# Editing a minibinder against a clostridial DnaT-like protein

The starting design is a 74-residue minibinder that sits against the C-terminal strand and neighbouring loops of its target, a putative DnaT-like domain-containing protein from Clostridia. All structures and binding effects described here are predicted, not measured.

Target sequence: MFKKGINSYLNLDEANELIDGIDTTGKWRELTDGERKQYLILATVHIDSLMLTSRKHSAEQILQFPRGRNSEVPRAVLMAQALEALTLSDTQAMQRISLREQGVTSIKLGNTSESYSDDSNSSSKQNNELKSKVAMSLMRPYMLGSAVMI

Starting binder: SFYLDIKDHKVKYTNPDVPKYKVEKKKDKDGNPRFLITRYDPYLDDDTKFYIYIKDGFLHIEDQDGRILMFPKQ

The predicted pose of the binder on its target:
């Protein structure tokens, strides 16, 4: 089931309108409606998995946005879903992202002999990131920051 | 960004868009130290509260819904 407000911030027509305006490859137009819905749902899960500031606007709402005293989903969040969905559907982009993430994991494994376990690899799968860098930049004002032990 | 001293560790917290934080030293129910961070979020016109602490060698950031992001010791 694909439904705005349940598992997507955008309905399919809204998503197509936003993505058609930014998709330089044209590949989104070649997807079936079922495939587009899957990427939109996954992009929504990615956004809702971020460590977000404030709280849900209404405790009863299913999605994480709107938040705080703002009763509207920010346009930045809608665009972030669209961009994330587009990136998820782009096989070449996902290959490049995957290689980059593996490189970060390899560096951490080389730092200590204890980094071999699945626990030492969990940081390469951080829940606090999006695959699209532009979508990530749009979401940053709504996110908690990062920390490191020195 | 700002720094916290937690036990024998120094923690750097970074958020490029937030100018001010309120920092309060707290303890959990077992007496372990943690910091409560309060920030004003101008985009949502609301306060955000979260905890920072160290447990089992991992740095934790925990939001008010109990969601946790963990970072390994360097």
């Amino acid at each position: 089931m694909f439904k705005k407000g349940i598992n997507s911030y955008l309905n399919l027509d809204e998503a197509n309108e936003l993505i058609d305006g930014i998709d330089t490859t044209g590949k989104w137009r070649e997807l079936t409606d079922g495939e587009r819905k899957q990427y939109l749902i996954l992009a929504t899960v990615h956004i809702d998995s971020l460590m977000l500031t404030s709280r849900k606007h209404s405790a009863e709402q299913i999605l994480q946005f709107p938040r705080g005293r703002n009763s509207e989903v920010p346009r930045a969040v809608l665009m972030a879903q669209a961009l994330e969905a587009l990136t998820l559907s782009d096989t070449q982009a996902m290959q490049r992202i995957s290689l980059r993430e593996q490189g970060v994991t390899s560096i951490k494994l080389g730092n200590t002999s204890e980094s071999y376990s699945d626990d030492s690899n969990s940081s390469s799968k951080q829940n606090n990131e999006l695959k699209s860098k532009v979508a990530m930049s749009l979401m940053r004002p709504y996110m908690l920051g990062s920390a490191v032990m020195i | 960004s700002f720094y916290l001293d937690i036990k024998d560790h120094k923690v750097k917290y970074t958020n490029p868009d937030v100018p001010k934080y309120k920092v309060e030293k707290k303890k959990d129910k077992d007496g372990n130290p943690r910091f409560l961070i309060t920030r004003y979020d101008p985009y949502l016109d609301d306060d955000t509260k979260f905890y920072i602490y160290i447990k089992d060698g991992f740095l934790h950031i925990e939001d008010q819904d109990g969601r946790i992001l963990m970072f390994p010791k360097q």

The binder's second strand pairs with the target's last through backbone hydrogen bonds to target S146, V148 and I150. Binder residues 41–48 meet the target loops around T53, R69 and Y142, while the binder's seventh strand lies by target M51.

Each variant is made from the best design so far, called the template, and compared with it. Target residues are identified as such, and all others belong to the binder.

## 1. N15H, L44I and L69F

Loop residue N15 touches target G145. L44, in another loop, meets target S54, R67, R69 and Y142, and L69 in strand 7 rests on target M51 and N128. Are N15H, L44I and L69F together enhancing, neutral or detrimental for predicted affinity?

Enhancing, and this variant becomes the template. H15 adds a hydrogen bond to the backbone of target M143 and touches target L144. I44 keeps only target S54 and Y142, and F69 covers target L50 and M51. The two new rings may fit the surface better, but no single edit can be credited.

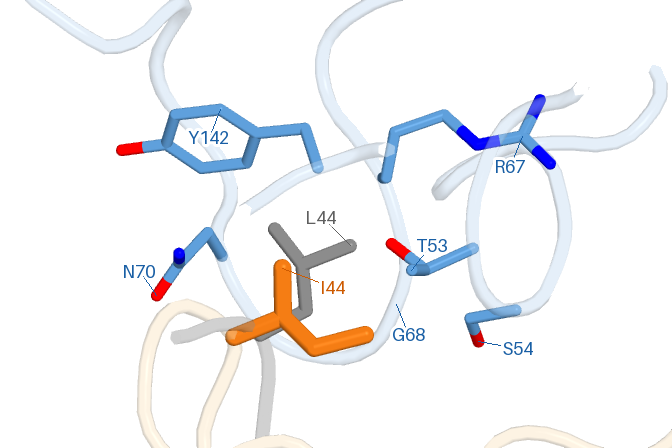
L44I beside target S54, R67 and Y142, with the old side chain gray, the new one orange and target residues blue. In every panel, a dashed line is a polar contact in that particular model; the text counts only contacts that most of the models share.

## 2. D41N, D47A and L59Y

D41 in strand 4 rests on target T53, D47 in strand 5 grazes target S54, and L59 in strand 6 lies against target A147, V148 and M149. Is the D41N, D47A, L59Y variant predicted to bind worse than the template?

Yes, worse, so it is dropped. N41 leaves target T53, and Y43 loses its contacts. New hydrogen bonds from A47 to target S54 and from Y59 to target A147 apparently fail to compensate.

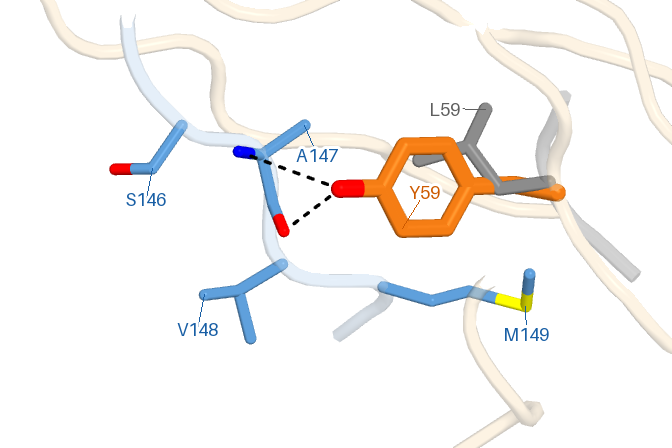
L59Y with target S146 through M149.

## 3. Y13F, F50L and F69P

Y13 in strand 2 lies along target L144–S146 and bonds to the backbone there. F50 in strand 5 also touches target L144, and F69 covers target L50 and M51. Where do predictions place Y13F, F50L and F69P together: stronger binder, weaker binder or no change?

A far weaker binder, with no reliable bound arrangement, and the template stays. Proline is a plausible culprit because it lacks the backbone NH used in strand pairing, though the edits are not separated here.

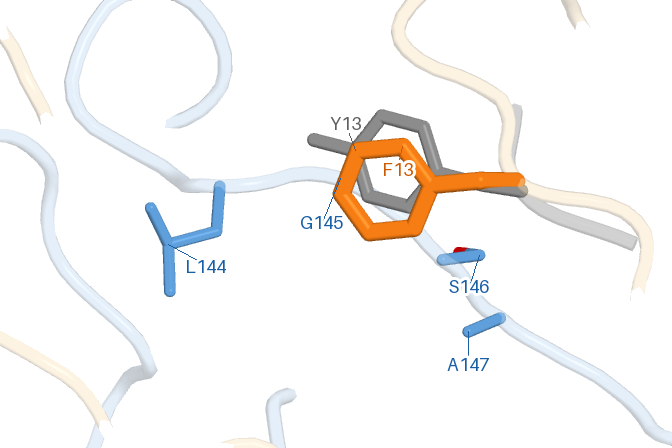
Y13F with target L144 through A147.

## 4. I44E and L59F

I44 sits against target S54 and Y142, and L59 spans target A147–M149. Would the I44E, L59F variant outcompete the template?

No, it is predicted to lose and is set aside. E44 keeps both neighbours, reaches target R67 and hydrogen-bonds to target N70, but F59 retains only target A147. The ring may fit the target strand poorly, or a charge at position 44 may be costly to shield from water.

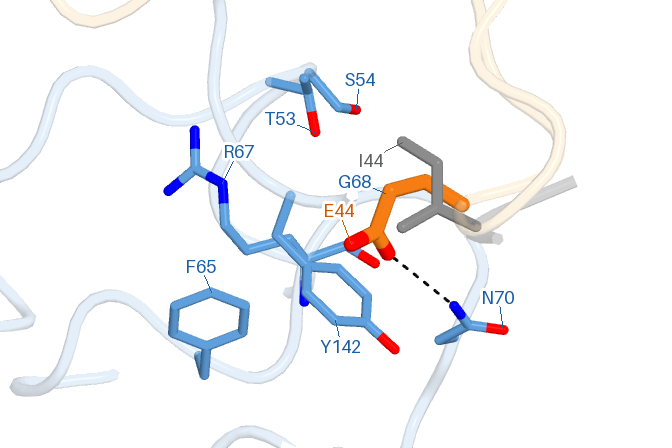
I44E among target S54, R67, N70 and Y142.

## 5. Y43N

Loop residue Y43 leans on target P141 and Y142 and makes a backbone hydrogen bond to target N70. Is predicted binding better after Y43N, or not?

Not better, just about the same, so the template stands. N43 only brushes target P141, which suggests the tyrosine's contacts bring little net benefit.

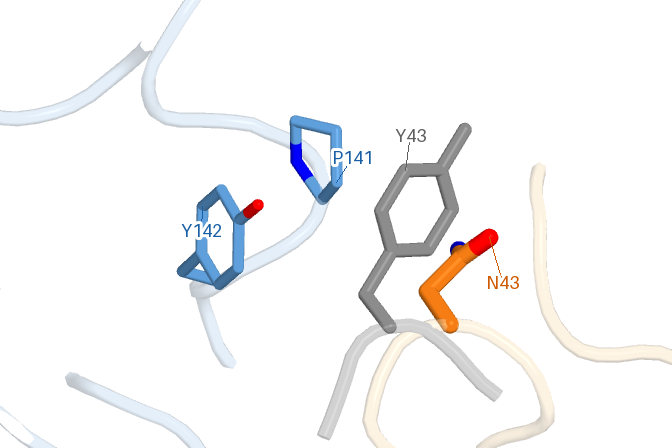
Y43N beside target P141 and Y142.

## 6. R67M

Binder R67 in strand 7 hydrogen-bonds to the backbone of target D48 and L50 and touches target Q64, but lies near the target's own positively charged R67. Is the computed effect of R67M on affinity enhancing, neutral or detrimental?

Detrimental, and arginine stays. M67 merely skims target Q64. Methionine removes the like-charge pairing but cannot donate those hydrogen bonds, which seem to matter more.

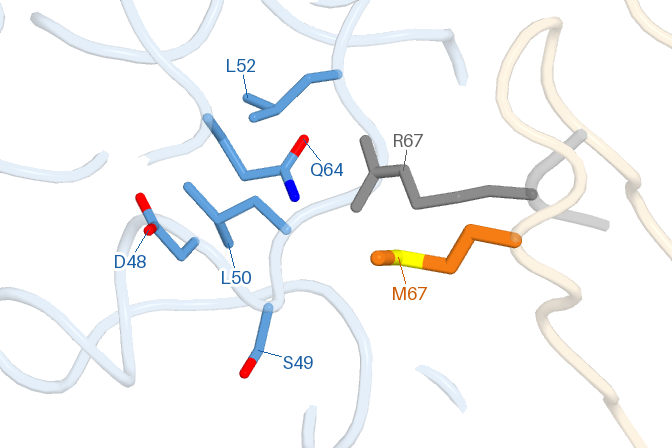
R67M near target D48, L50 and Q64.

## 7. D65E and K73W

Loop residue D65 touches target R55, bonds to the backbone of target K56 and forms a salt bridge with target R67. K73, near the binder's end, lies on target M149 and I150. Is the D65E, K73W variant expected to bind worse than the template?

Yes, worse, and neither edit is kept. E65 preserves the aspartate's interactions, whereas W73 loses target I150 and neighbouring Q74 loses its backbone bond to target M149. This hints that the bulky tryptophan disturbs the binder's tail.

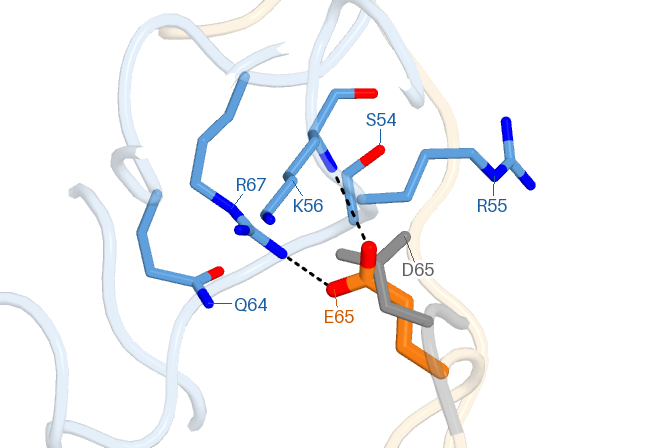
D65E with target R55, K56 and R67.

## 8. H15W and D65W

H15 bonds to the backbone of target M143 and touches target L144 and G145, while D65 faces target R55, K56 and R67. Do H15W and D65W give a stronger binder, a weaker binder or no change in the model?

A weaker binder, so the template holds. W15 makes only glancing contact, and W65 rests on target S54 and R55 without the salt bridge or hydrogen bond. Extra bulk seems a poor substitute for well-placed polar groups.

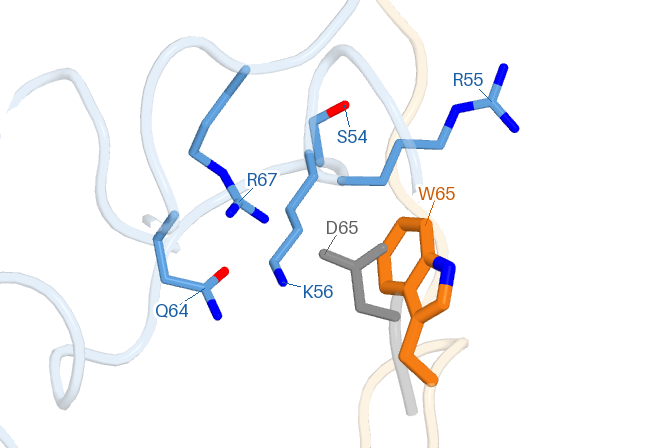
D65W with target S54, R55, K56 and R67.

## 9. Y13S, R67S and F69I

Y13 lines target L144–S146, binder R67 bonds to target D48 and L50, and F69 covers target L50 and M51. Would the Y13S, R67S, F69I variant outcompete the template?

No, it is predicted to lose by a wide margin and is discarded. S13 has no lasting contact, S67 touches target M51, and I69 meets target M51 and N128. The binder shifts: K10 and K12 lose their backbone bonds to the target strand, and F2 pairs there instead. Shrinking three side chains probably removes support for the original placement.

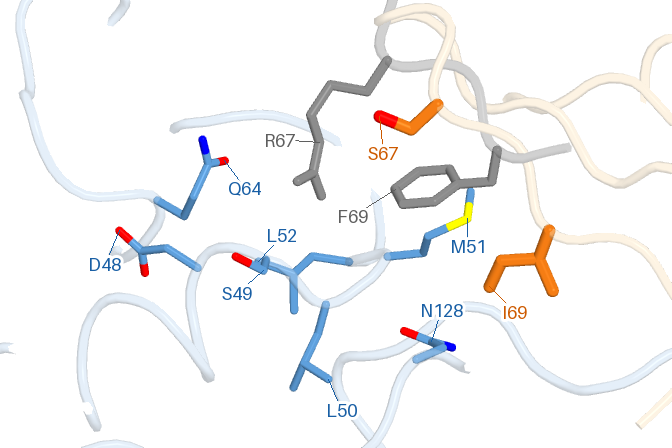
R67S and F69I near target D48, L50, M51 and N128.

## 10. L59Y

L59 nestles against target A147, V148 and M149. Is modelled binding better after L59Y alone, or not?

No, it is worse, and leucine stays. Y59 holds no consistent contact, while K73 and Q74 lose their packing on target I150 and V148, respectively. With the earlier variants at 59, this suggests the site suits a compact aliphatic side chain more than a ring.

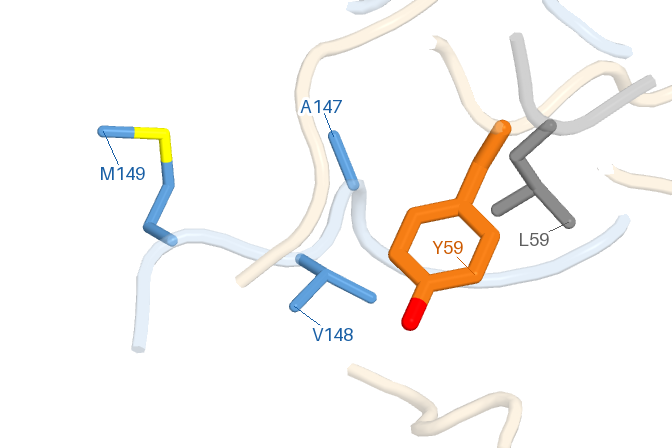
L59Y with target A147, V148 and M149.

## 11. Q64M and D65S

Binder loop residue Q64 touches target S54 and R55, and D65 engages target R55, K56 and R67. Are Q64M and D65S enhancing, neutral or detrimental for predicted affinity?

Detrimental, so both are dropped. M64 keeps only target S54, and S65 hardly reaches target R55. Losing a negative charge beside this basic patch is a likely cost.

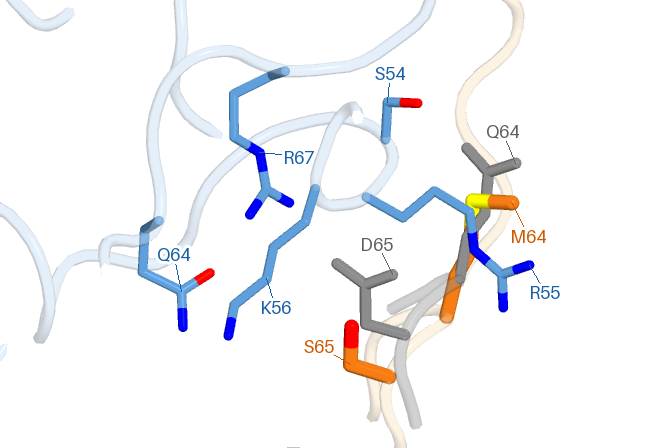
Q64M and D65S beside target S54, R55, K56 and R67.

## 12. Y13F, R39Y and K73L

Y13 bonds to the backbone of target L144, R39 in strand 4 bonds to that of target M143 and L144, and K73 touches target M149 and I150. Is the Y13F, R39Y, K73L variant predicted to bind worse than the template?

No, they are comparable, and the template is retained. F13 loses its hydrogen bond but extends its packing to target A147. Y39 touches target L144 without the arginine's bonds, and L73 keeps only target M149. Gains and losses may cancel.

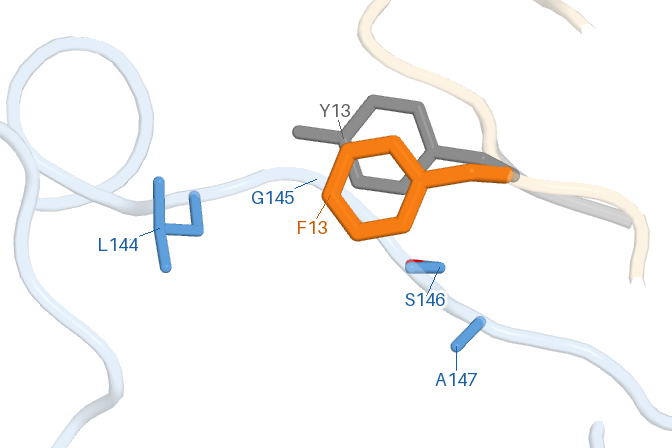
Y13F alongside target L144 through A147.

## 13. D45Q

D45 in strand 5 makes a backbone hydrogen bond to target R69. Which predicted category fits D45Q: stronger binder, weaker binder or no change?

Essentially no change, so the edit is not kept. Q45 scarcely meets target R69, but I44 picks up a backbone bond to it, perhaps offsetting the loss.

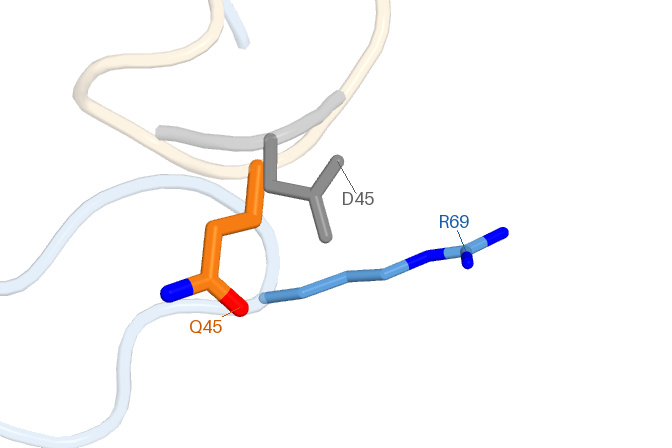
D45Q next to target R69.

## 14. Y43N and D45Y

Y43 contacts target N70, P141 and Y142, and D45 bonds to target R69. Would the Y43N, D45Y variant outcompete the template?

Yes, it is predicted to, and it becomes the new template. N43 retains target N70 and Y142, Y45 lies against target R69 and N70, and I44 gains a backbone bond to target R69. Since Y43N alone is about neutral, the tyrosine's broad face at 45 plausibly helps, though it may depend on N43.

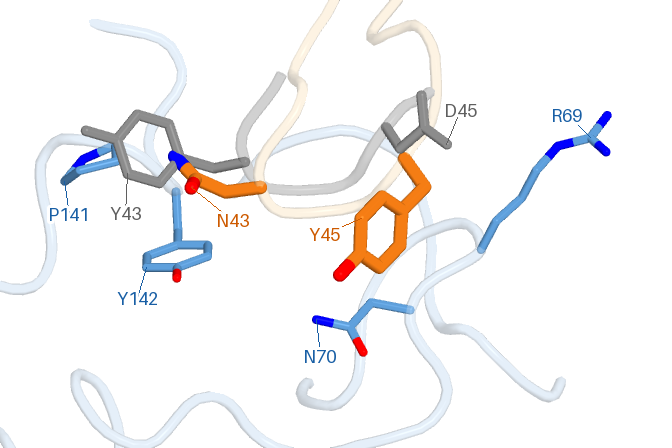
Y43N and D45Y with target R69, N70, P141 and Y142.

## 15. Y13F

Y13 still lies along target L144–S146, hydrogen-bonded to the backbone of target L144. Is predicted binding better after Y13F alone, or not?

Better, yes, and the edit joins the template. F13 gives up the hydrogen bond, keeps the packing and adds target A147. Without its hydroxyl, the ring may settle more snugly along the target. This suggests that companion edits mask the benefit in variants 3 and 12, although their template also differs.

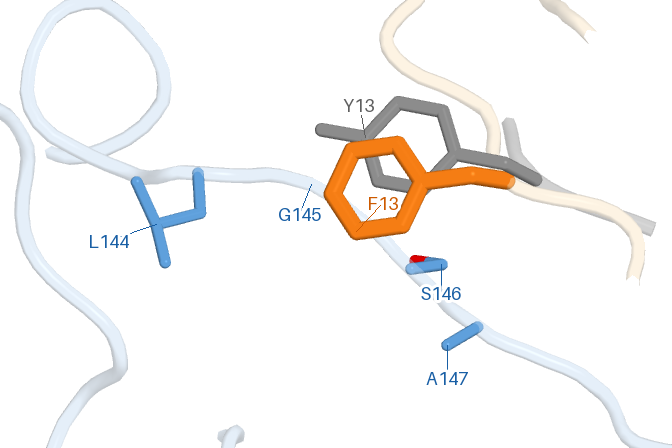
Y13F beside target L144, G145, S146 and A147.

## 16. D17F and I44D

Loop residue D17 forms a salt bridge with target R140. I44 now sits among target T53, S54, R67, G68 and Y142, with backbone bonds to target R69 and N70. Are D17F and I44D enhancing, neutral or detrimental for computed affinity?

Strongly detrimental, and the template is unchanged. F17 trades the salt bridge for contact with target P141, H15 also loses target R140, and D44 finds no stable partner. A short, charged aspartate probably cannot fill the isoleucine's place, but either edit may contribute.

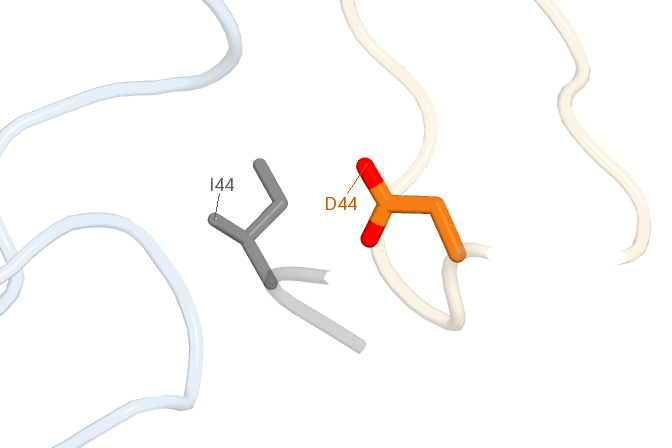
I44D, with the old binder laid onto the new pose and no target residue close enough to draw.

## 17. D41N, N43Y and I44L

D41 touches target T53, N43 meets target N70 and Y142, and I44 bridges the target loops around S54, R69 and Y142. Is the D41N, N43Y, I44L variant expected to bind worse than the template?

Yes, worse, so none is kept. N41 hydrogen-bonds to target T53 and P141, and Y43 rests on target P141 and Y142. However, L44 packs less widely, and the backbone bonds from positions 43 and 44 to target R69 and N70 disappear. The binder's loop may no longer align with the target's.

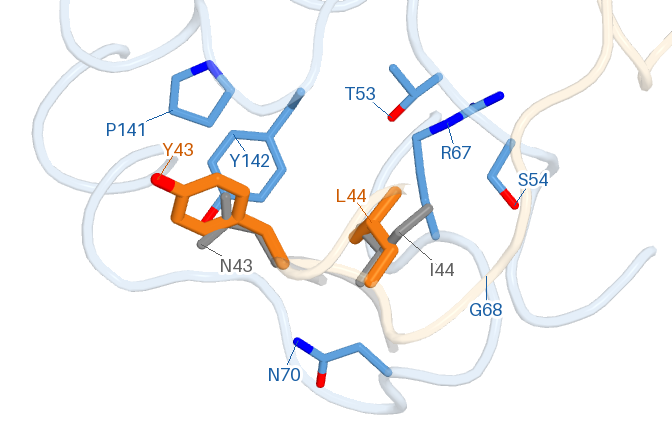
I44L and N43Y among target T53, R67, N70, P141 and Y142.

## What does this target want from a binder?

The best design is variant 15, which carries Y13F, N15H, Y43N, L44I, D45Y and L69F and is predicted to bind far better than the start.

Final binder: SFYLDIKDHKVKFTHPDVPKYKVEKKKDKDGNPRFLITRYDPNIYDDTKFYIYIKDGFLHIEDQDGRIFMFPKQ

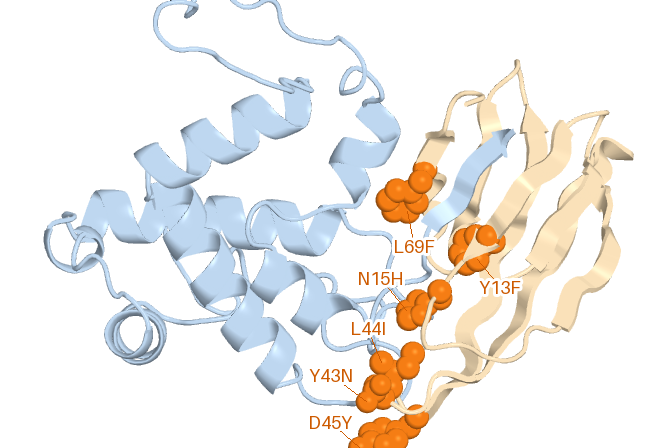
The final complex, with the target pale blue, the binder pale orange and side chains that differ from the start as orange spheres.

The predictions favor a binder that pairs with the target's C-terminal strand through the backbones of K10, K12 and T14, supported by phenylalanine at 13 and leucine at 59. Against the target loop holding R69 and N70, they favor isoleucine at 44 flanked by asparagine and tyrosine. Histidine at 15 and phenylalanine at 69 also belong to the favored set, though their benefit is seen only in combination.

The favored polar contacts are arginine at 67, bonding to the target backbone, and an acidic residue at 65, facing the target's basic patch. D17 opposite target R140 also looks worth keeping.

The predictions argue against rings at 59 and methionine at 67. With less certainty, because these edits come in groups, they also disfavor acids at 44, serine at 13, proline at 69 and tryptophan at 15, 65 or 73.